# Antibody variants against a DUF771 domain-containing protein

Target, a DUF771 domain-containing protein: MKQEKQITSAGQLVDGKKYWLQSEFSLTRYESTFWEADKHTAWFTTYMPHARVIGWTRHGVTFTNRQELFDLLAEMRVKIYEK

Starting antibody Fv, with heavy (HC) and light (LC) chains each numbered sequentially: VH: EVQLVQSGAEVKKPGSSVKVSCKASGGNARAYVISWVRQAPGQGLEWMGGIAFINLATNYAQKFQGRVTITADESTSTAYMELSSLRSEDTAVYYCARSFLMTTALDSWGQGTLVTVSS VL: NFMLTQPHSVSESPGKTVTISCTRSSGSITDNDIYWYQQRPGSAPTTVIYRGTERPSGVPDRFSGSIDSSSNSASLTISGLKTEDEADYYCQSYDESVGAIVFGGGTKLTVL

Computed backbone of the complex, before any changes:
Amino acid sequence: MKQEKQITSAGQLVDGKKYWLQSEFSLTRYESTFWEADKHTAWFTTYMPHARVIGWTRHGVTFTNRQELFDLLAEMRVKIYEK
Amino acid sequence: EVQLVQSGAEVKKPGSSVKVSCKASGGNARAYVISWVRQAPGQGLEWMGGIAFINLATNYAQKFQGRVTITADESTSTAYMELSSLRSEDTAVYYCARSFLMTTALDSWGQGTLVTVSS
Amino acid sequence: NFMLTQPHSVSESPGKTVTISCTRSSGSITDNDIYWYQQRPGSAPTTVIYRGTERPSGVPDRFSGSIDSSSNSASLTISGLKTEDEADYYCQSYDESVGAIVFGGGTKLTVL
Repeated sequence: MKQEKQITSAGQLVDGKKYWLQSEFSLTRYESTFWEADKHTAWFTTYMPHARVIGWTRHGVTFTNRQELFDLLAEMRVKIYEK
Repeated sequence: EVQLVQSGAEVKKPGSSVKVSCKASGGNARAYVISWVRQAPGQGLEWMGGIAFINLATNYAQKFQGRVTITADESTSTAYMELSSLRSEDTAVYYCARSFLMTTALDSWGQGTLVTVSS
Repeated sequence: NFMLTQPHSVSESPGKTVTISCTRSSGSITDNDIYWYQQRPGSAPTTVIYRGTERPSGVPDRFSGSIDSSSNSASLTISGLKTEDEADYYCQSYDESVGAIVFGGGTKLTVL
């Protein structure tokens, strides 16, 4: 079984690369793409077609810099894995 | 650790509305969803709806569509549930409960708010 | 829409083991995560199992959860029953088609 590499710092994220996002409290994984327009603007595009209550779209969680985005995901107890 | 503190008990007349508040403390409000769950005396848990603080998106159980309105104020980390056109069968304890955005686990619950609807 | 069916009540003696079932009416039990809550009289529910099988910190190891795809059910098992385990127990899942949290009907556990 291939061992998954977890992303543990914001600096490890690569613009345009796909990742798995998974809550520590869920078996569900979401395929997501990391985007960075400049050093002040980063987001994940993620598809959760059934997550209406969670309320975010393909445009991602936030439009903050990569460190703030990474910190928000960590606050949500979401792990990021390489695909 | 997140704590959820709800507004106090209410006694209401049929046909009126009630608005219950739920203040979350601890953590970043943008990280989670508040759900509203009620429990009539001697009955089970019934999910009513939820709201995400990050974008204020809501969803409602079909049974309550048109009677329930859930709102939130991110700046005070407070969610609200308003139930209109009250009937005696709406007598229940109303709970708020929290989940992180990418899960549906309800990992923290408020103390509950008793709403009594009587003539 | 699917339902989660639990027995209305179960009882067993202190020191024994009880299992509470949670059967999903349509679709697969494995489609979404299963959570279990304990509710003592007059109190808010608390989580005893998440992700179908995991215990939160502070929950005794005599509580365990399992998933059985063949019967389309989840189970909560409590071994070494204590009188403080007397409570109502609810399973929970999520209906992705309508974006709704679904609770089982609840099970009253009596410890005789």

All structures and binding effects described here are computed predictions, not measurements.

## HC Thr103→Asn / HC Leu106→Phe

With the starting design as the baseline, HC Thr103→Asn / HC Leu106→Phe sharply lowers predicted affinity. In CDR-H3, HC Thr103 rests against target Phe25, while HC Leu106 has no consistent target contact. The variant cannot be placed reliably on the target. A more polar asparagine may suit the Phe25 ring poorly, or the added phenylalanine may distort the loop. Neither mutation is kept.

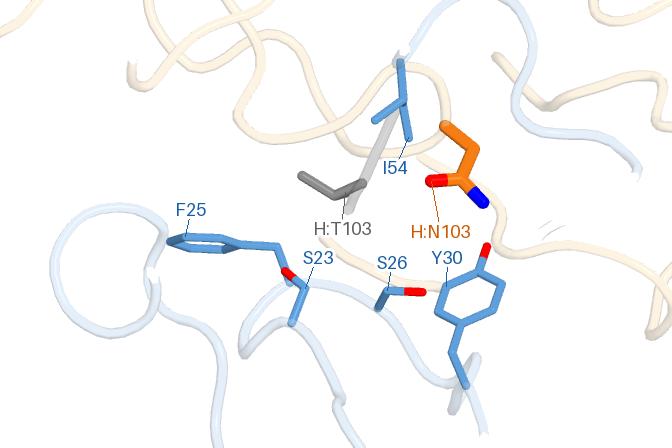
HC Thr103→Asn laid onto the earlier design's pose, with the old side chain gray, the new one orange, and target residues including Phe25 and Tyr30 blue. Throughout, dashed lines are the polar contacts of just the one model drawn; the text goes by what most predictions agree on, which may be fewer bonds.

## HC Phe100→Ile / LC Asp33→Arg

Under HC Phe100→Ile / LC Asp33→Arg, computed affinity moves steeply downward. HC Phe100, in CDR-H3, lies against target Phe25, Met76 and Arg77. LC Asp33, in CDR-L1, hydrogen-bonds to target Ser26 and the Leu27 backbone. The variant has no dependable pose, but a long, positive arginine seems unlikely to reproduce those bonds, and isoleucine may also fit poorly. The starting design remains the baseline.

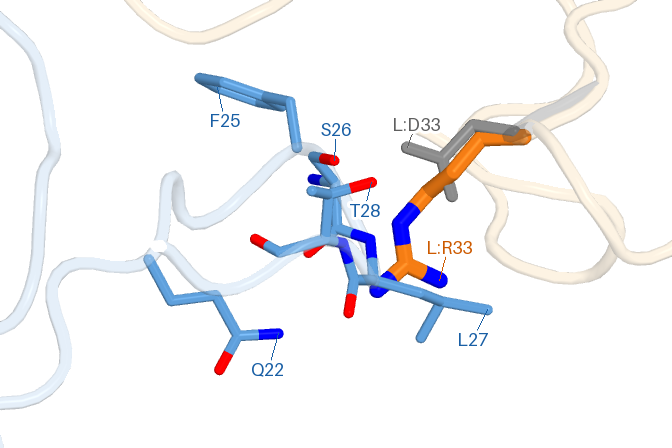
LC Asp33→Arg laid onto the earlier design's pose, near target Ser26, Leu27 and Thr28.

## HC Met102→Phe / LC Glu96→Ser

In the HC Met102→Phe / LC Glu96→Ser variant, modelled binding is stronger than in the baseline. HC Met102 reaches from CDR-H3 into a hydrophobic pocket of target Leu21, Tyr30, Met48 and Val78. Phenylalanine keeps those partners and adds Leu73 and Met76 on a target helix. In CDR-L3, LC Ser96 gives up the glutamate's faint contact with target His50. Better filling of the pocket is the likely explanation, although the pairing leaves each mutation's share uncertain. Both are carried forward.

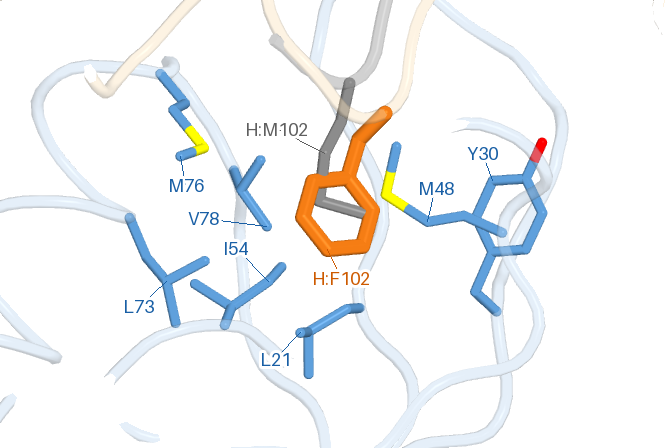
HC Met102→Phe among target Leu21, Tyr30, Met48, Leu73, Met76 and Val78.

## HC Phe100→Tyr / HC Phe102→Ser

Versus the baseline, HC Phe100→Tyr / HC Phe102→Ser is predicted to be the weaker binder. HC Tyr100 still meets target Phe25 and Met76 and also reaches Glu75 and Arg77. HC Ser102 exchanges all of the ring's pocket contacts for a hydrogen bond to the target Met76 backbone. That bond probably cannot repay the loss of so much buried nonpolar surface. The baseline stands.

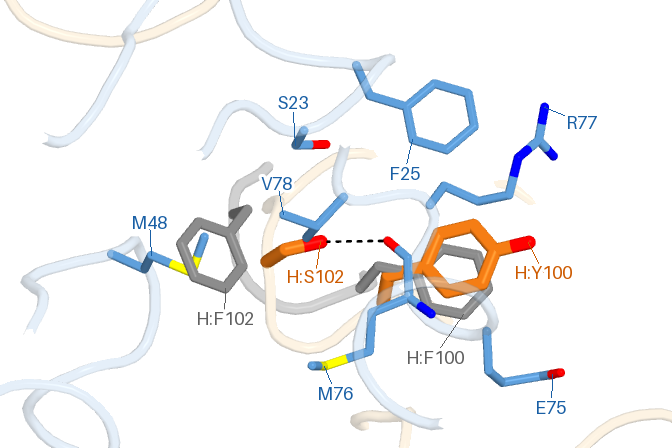
HC Phe100→Tyr / HC Phe102→Ser with target Phe25, Met48, Met76 and Arg77.

## HC Val33→Thr

The HC Val33→Thr variant is expected to bind more tightly than the baseline. This CDR-H1 mutation preserves a branched shape while replacing a methyl group with a hydroxyl, and the side chain's contact moves from target His50 to Val53. Elsewhere, HC Ile54 gains target Phe63, HC Thr104 gains target Ile54, and HC Ala31 gains target Glu75, although HC Phe102 loses target Leu73. The hydroxyl forms no evident hydrogen bond to the target, so the benefit may come from how the surrounding loops settle. HC Thr33 joins the baseline.

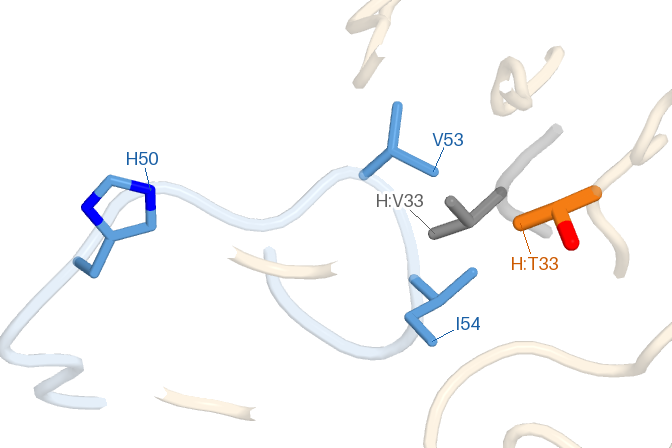
HC Val33→Thr beside target His50, Val53 and Ile54.

## HC Ile51→Tyr / LC Ser96→Lys

Relative to the baseline, HC Ile51→Tyr / LC Ser96→Lys lowers predicted affinity. HC Ile51, in CDR-H2, only grazes target Val53, as LC Ser96 does target His50, and neither replacement holds a contact. LC Asp33 gains packing with target Leu27, but HC Ile54, Asn59 and Thr104 lose target Phe63, Val53 and Ile54, respectively. The bulky tyrosine may be displacing its neighbours. The pair is set aside.

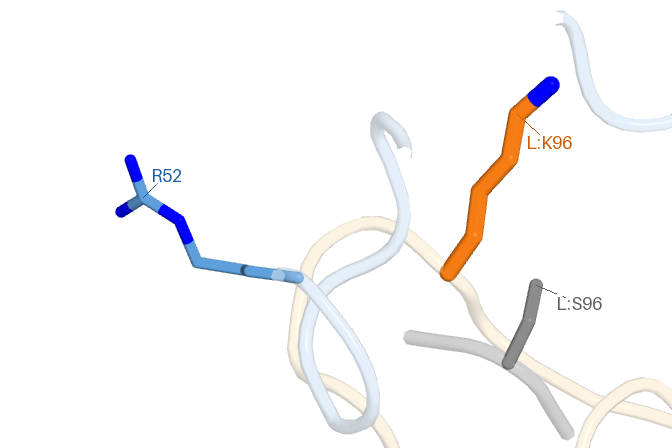
LC Ser96→Lys with target Arg52.

## HC Phe100→Leu / HC Ala105→Met

Under HC Phe100→Leu / HC Ala105→Met, modelled affinity moves upward. HC Leu100 retains target Phe25 and Met76 and picks up Arg77. Further along CDR-H3, HC Met105 lies against target Phe25, which alanine hardly reaches. The pose shifts: HC Asn28 hydrogen-bonds to target Glu75, HC Leu101 meets target Met48, and HC Thr33 trades target Val53 for His50. The two flexible, nonpolar replacements plausibly enclose the Phe25 ring more snugly. They enter the baseline together.

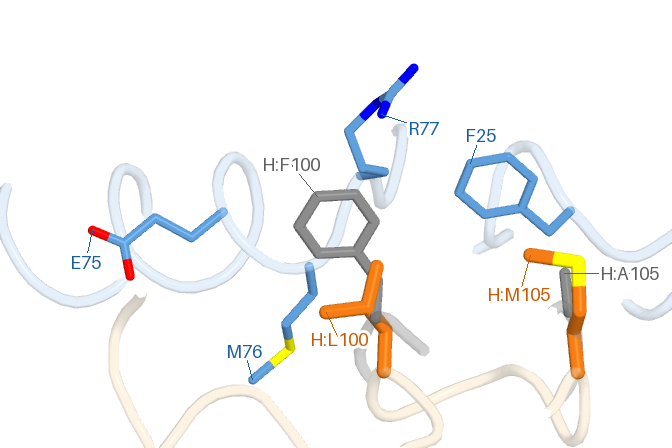
HC Phe100→Leu / HC Ala105→Met near target Phe25, Met76 and Arg77.

## HC Thr33→Val / LC Tyr94→Phe

In the HC Thr33→Val / LC Tyr94→Phe variant, predicted binding is about as strong as in the baseline. HC Val33 meets target Val53 instead of His50, and LC Phe94, in CDR-L3, exchanges target Pro49 for Ala51 and Ile54. In the altered pose, HC Phe102 forms a backbone-to-backbone hydrogen bond with target Ile54, while HC Leu100 loses target Phe25 and Arg77. Gains and losses may cancel, or threonine's earlier advantage may depend on context. Neither mutation is adopted.

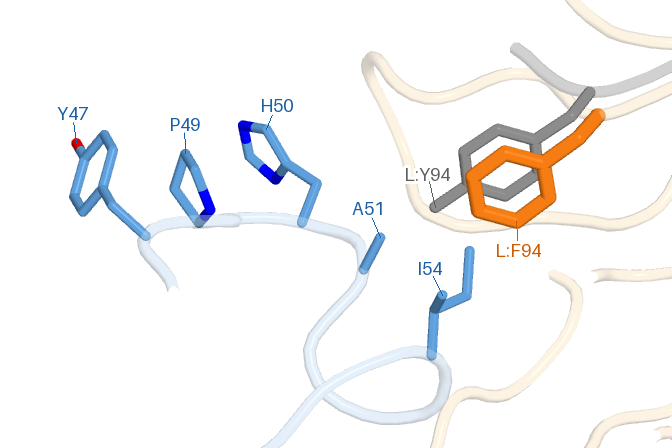
LC Tyr94→Phe near target Pro49, Ala51 and Ile54.

## HC Ser35→Gly / LC Ser96→Lys

Versus the baseline, HC Ser35→Gly / LC Ser96→Lys is modelled as a roughly equal binder. Glycine removes a marginal CDR-H1 contact with target His50, and LC position 96 makes no lasting contact as serine or lysine. The hydrogen bond from HC Asn28 to target Glu75 disappears at no apparent cost. Because lysine is tolerated here, HC Tyr51 becomes the likelier cause of the earlier decline. The baseline is unchanged.

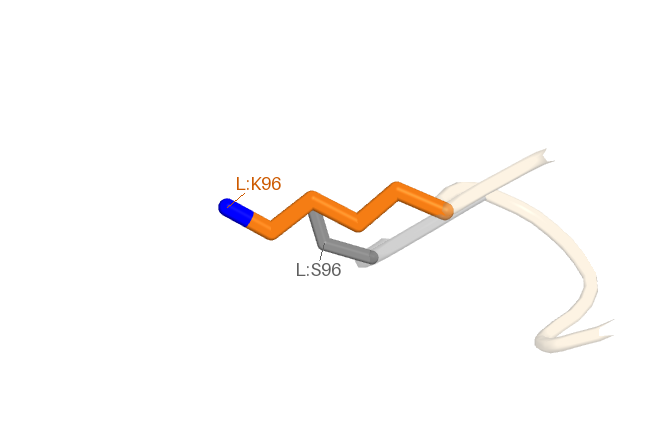
LC Ser96→Lys, with no target residue near enough to draw.

## HC Leu101→Trp / HC Phe102→Ser

The HC Leu101→Trp / HC Phe102→Ser variant is expected to bind far less tightly than the baseline. HC Trp101 keeps target Met76, loses Met48, and spreads across His50, Ala51 and Ile54. HC Ser102 touches target Met48 and again bonds to the Met76 backbone, but leaves most of the pocket vacant. A large ring next door apparently cannot replace one inside the pocket, and may add strain of its own. Both mutations are dropped.

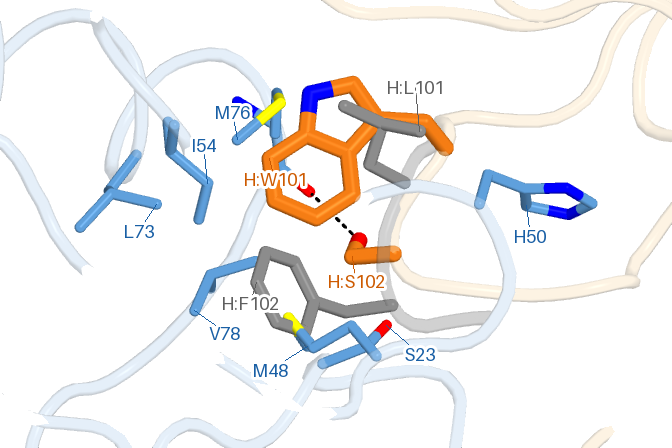
HC Leu101→Trp / HC Phe102→Ser with target Met48, His50, Ile54 and Met76.

## HC Leu100→Asp / LC Ile101→Phe

Against the baseline, HC Leu100→Asp / LC Ile101→Phe lowers computed affinity. HC Asp100 holds on to target Met76 but loses Phe25 and Arg77, forming no salt bridge with the arginine despite their opposite charges. LC Phe101, in CDR-L3, reaches target His50, where isoleucine has no regular contact. The cost of stripping water from a carboxylate beside nonpolar residues may outweigh that gain. The baseline stays.

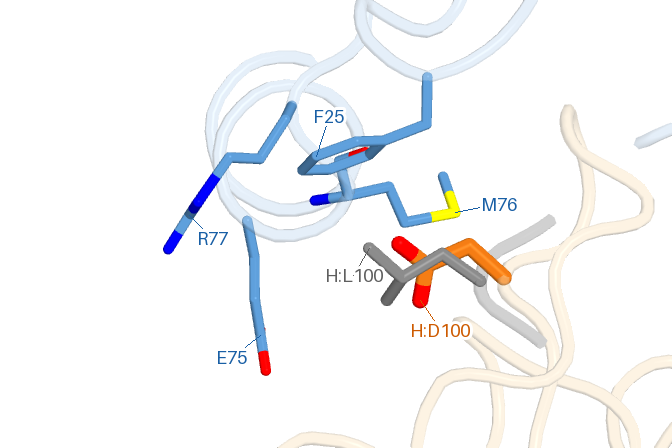
HC Leu100→Asp beside target Phe25, Glu75, Met76 and Arg77.

## HC Ala57→Ile / HC Phe102→Tyr

Under HC Ala57→Ile / HC Phe102→Tyr, predicted affinity hardly moves. In CDR-H2, HC Ala57 merely brushes target His50 and Ala51, whereas isoleucine contacts Arg52 in a shifted pose. HC Tyr102 keeps the pocket contacts except target Leu73 and adds a hydrogen bond to target Thr46. The pocket seems to accept either ring, with the new bond perhaps just paying for burial of the hydroxyl. Neither mutation is carried forward.

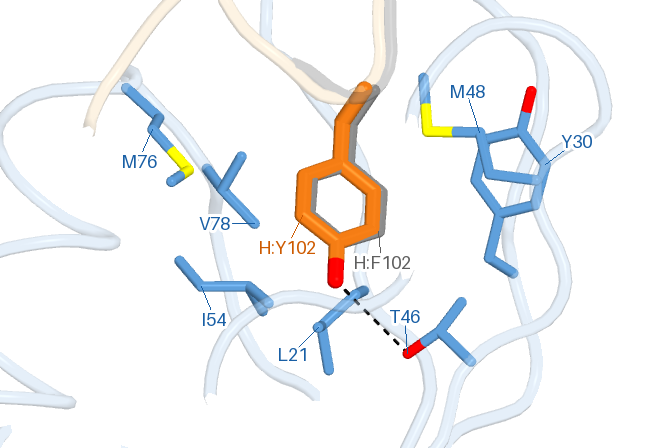
HC Phe102→Tyr among target Leu21, Tyr30, Thr46 and Met48.

## HC Leu100→Ile

In the HC Leu100→Ile variant, computed binding is weaker than in the baseline. Isoleucine keeps only target Met76, losing Phe25 and Arg77. The pose changes too, and HC Asn28, Thr33 and Leu101 lose target Glu75, His50 and Met48, respectively. Leucine and isoleucine match in size and are similarly hydrophobic, so this single mutation points to shape: a branch next to the backbone probably fits poorly here. HC Leu100 is retained.

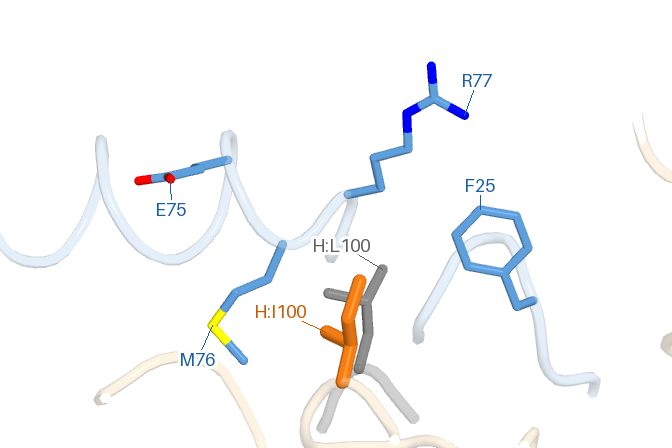
HC Leu100→Ile with target Phe25, Met76 and Arg77.

## HC Ala52→Ser / LC Arg51→Trp

Versus the baseline, HC Ala52→Ser / LC Arg51→Trp is predicted to bind about equally well. HC Ser52, in CDR-H2, loses alanine's slight contact with target His50 and Ala51. In CDR-L2, LC Arg51 bonds to the target Glu24 backbone and lies along Phe25, Ser26 and Leu27. Tryptophan preserves all this and adds bonds to the Phe25 and Ser26 backbones. However, the binder shifts, separating HC Leu101 from target Met48 and HC Phe102 from target Thr46, which may offset the additions. The baseline holds.

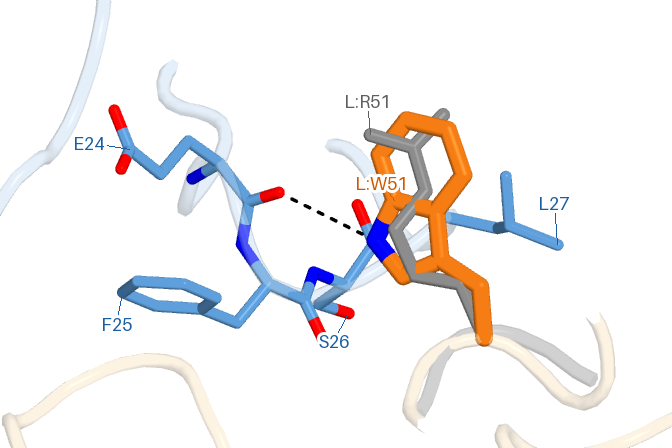
LC Arg51→Trp alongside target Glu24, Phe25, Ser26 and Leu27.

## LC Asp33→Leu

The LC Asp33→Leu variant is expected to bind much less tightly than the baseline. No trustworthy pose emerges, so the explanation rests on what is removed. Aspartate hydrogen-bonds to target Ser26 and the Leu27 backbone, which a leucine side chain cannot do. So large an effect from one mutation suggests that these bonds anchor the light chain to this target loop, consistent with the earlier arginine variant. LC Asp33 stays.

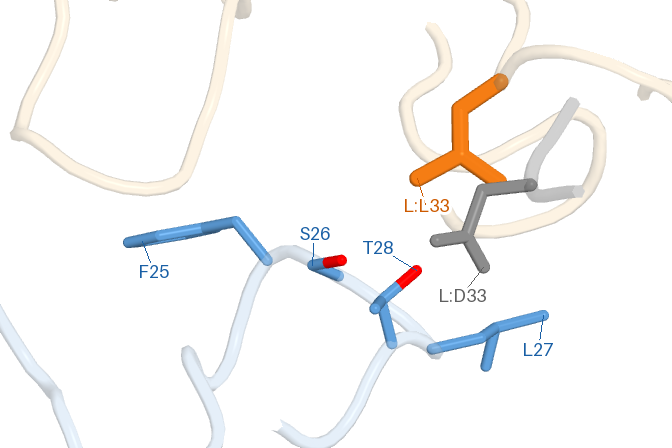
LC Asp33→Leu near target Ser26, Leu27 and Thr28.

## HC Phe102→Val

Compared with the baseline, HC Phe102→Val lowers modelled affinity. Valine still touches target Tyr30, Met48 and Val78 and adds Ser23, but no longer reaches Leu21, Thr46, Leu73 or Met76. Neighbouring HC Leu101 also loses target Met48. Hydrophobicity alone appears insufficient without the volume to span the pocket. Phenylalanine is kept.

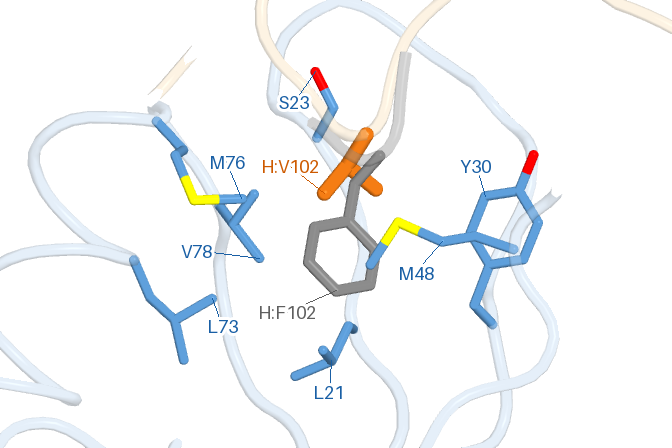
HC Phe102→Val among target Leu21, Tyr30, Met48 and Val78.

## LC Asp33→Thr

Under LC Asp33→Thr, computed affinity stays about level. Threonine reproduces aspartate's packing against target Ser26 and its hydrogen bonds to Ser26 and the Leu27 backbone, while several heavy-chain contacts rearrange. Read alongside leucine and arginine, this suggests that the position needs a short hydrogen-bonding side chain and that negative charge is optional. The baseline retains aspartate.

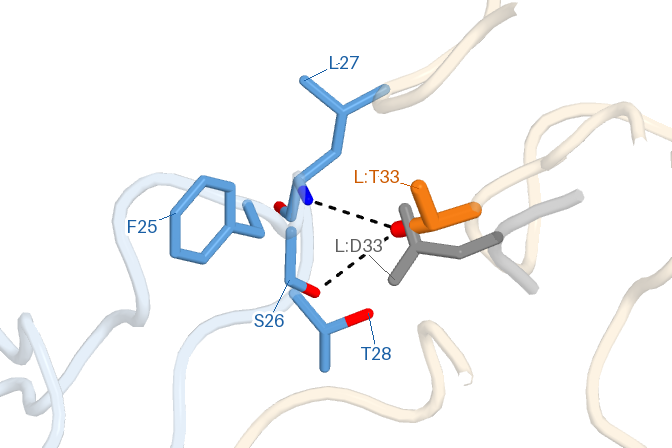
LC Asp33→Thr beside target Phe25, Ser26 and Leu27.

## LC Gly99→Tyr

In the LC Gly99→Tyr variant, predicted binding is about as strong as in the baseline. The CDR-L3 glycine has no persistent target contact, whereas tyrosine reaches target Arg52. Meanwhile, HC Asn28 loses its bond to target Glu75 and HC Thr104 leaves target Pro49. The added contact may be too peripheral to give a net benefit, and the mutation is not kept.

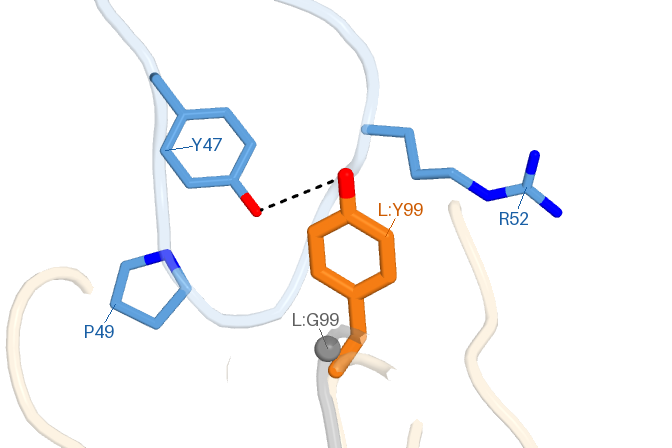
LC Gly99→Tyr near target Tyr47, Pro49 and Arg52.

## The resulting design and what the target wants

The best design overall carries HC Val33→Thr / HC Phe100→Leu / HC Met102→Phe / HC Ala105→Met / LC Glu96→Ser. It is predicted to bind far better than the start, with moderate confidence in the modelled interface.

Final sequence: VH: EVQLVQSGAEVKKPGSSVKVSCKASGGNARAYTISWVRQAPGQGLEWMGGIAFINLATNYAQKFQGRVTITADESTSTAYMELSSLRSEDTAVYYCARSLLFTTMLDSWGQGTLVTVSS VL: NFMLTQPHSVSESPGKTVTISCTRSSGSITDNDIYWYQQRPGSAPTTVIYRGTERPSGVPDRFSGSIDSSSNSASLTISGLKTEDEADYYCQSYDSSVGAIVFGGGTKLTVL

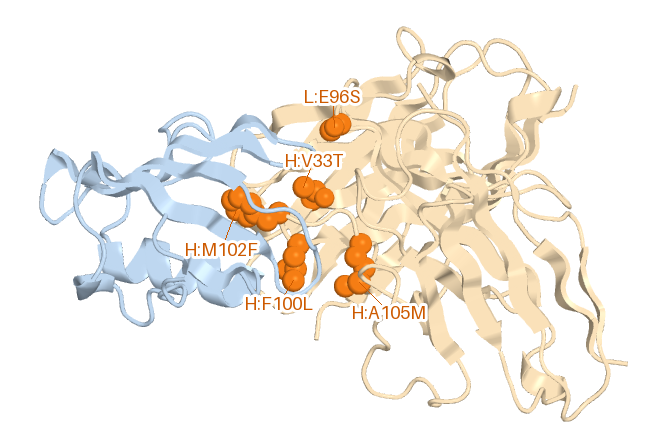
The whole final complex, with the target pale blue, the binder pale orange, and side chains that differ from the start as orange spheres.

The predictions favor an aromatic ring at HC 102, filling the pocket lined by target Leu21, Tyr30, Thr46, Met48, Leu73, Met76 and Val78. Phenylalanine serves well and tyrosine appears tolerated, whereas variants with valine or serine fall behind. Around target Phe25, they favor HC Leu100 together with HC Met105. Isoleucine at HC 100 is disfavored, and aspartate probably is too.

On the light chain, the predictions favor aspartate or threonine at LC 33 to bond with target Ser26 and the Leu27 backbone. Leucine is to be avoided there, and probably arginine. LC Tyr35 and LC Arg51 supply further hydrogen bonds to the backbone of the same target loop.

Threonine is favored at HC 33, though perhaps only in some contexts, while HC Tyr51 and the combination of HC Asn103 with HC Phe106 warrant caution. Extra contacts near target Arg52 bring no clear predicted gain. The designs that fare best keep the pocket filled, target Phe25 covered and the adjoining loop hydrogen-bonded.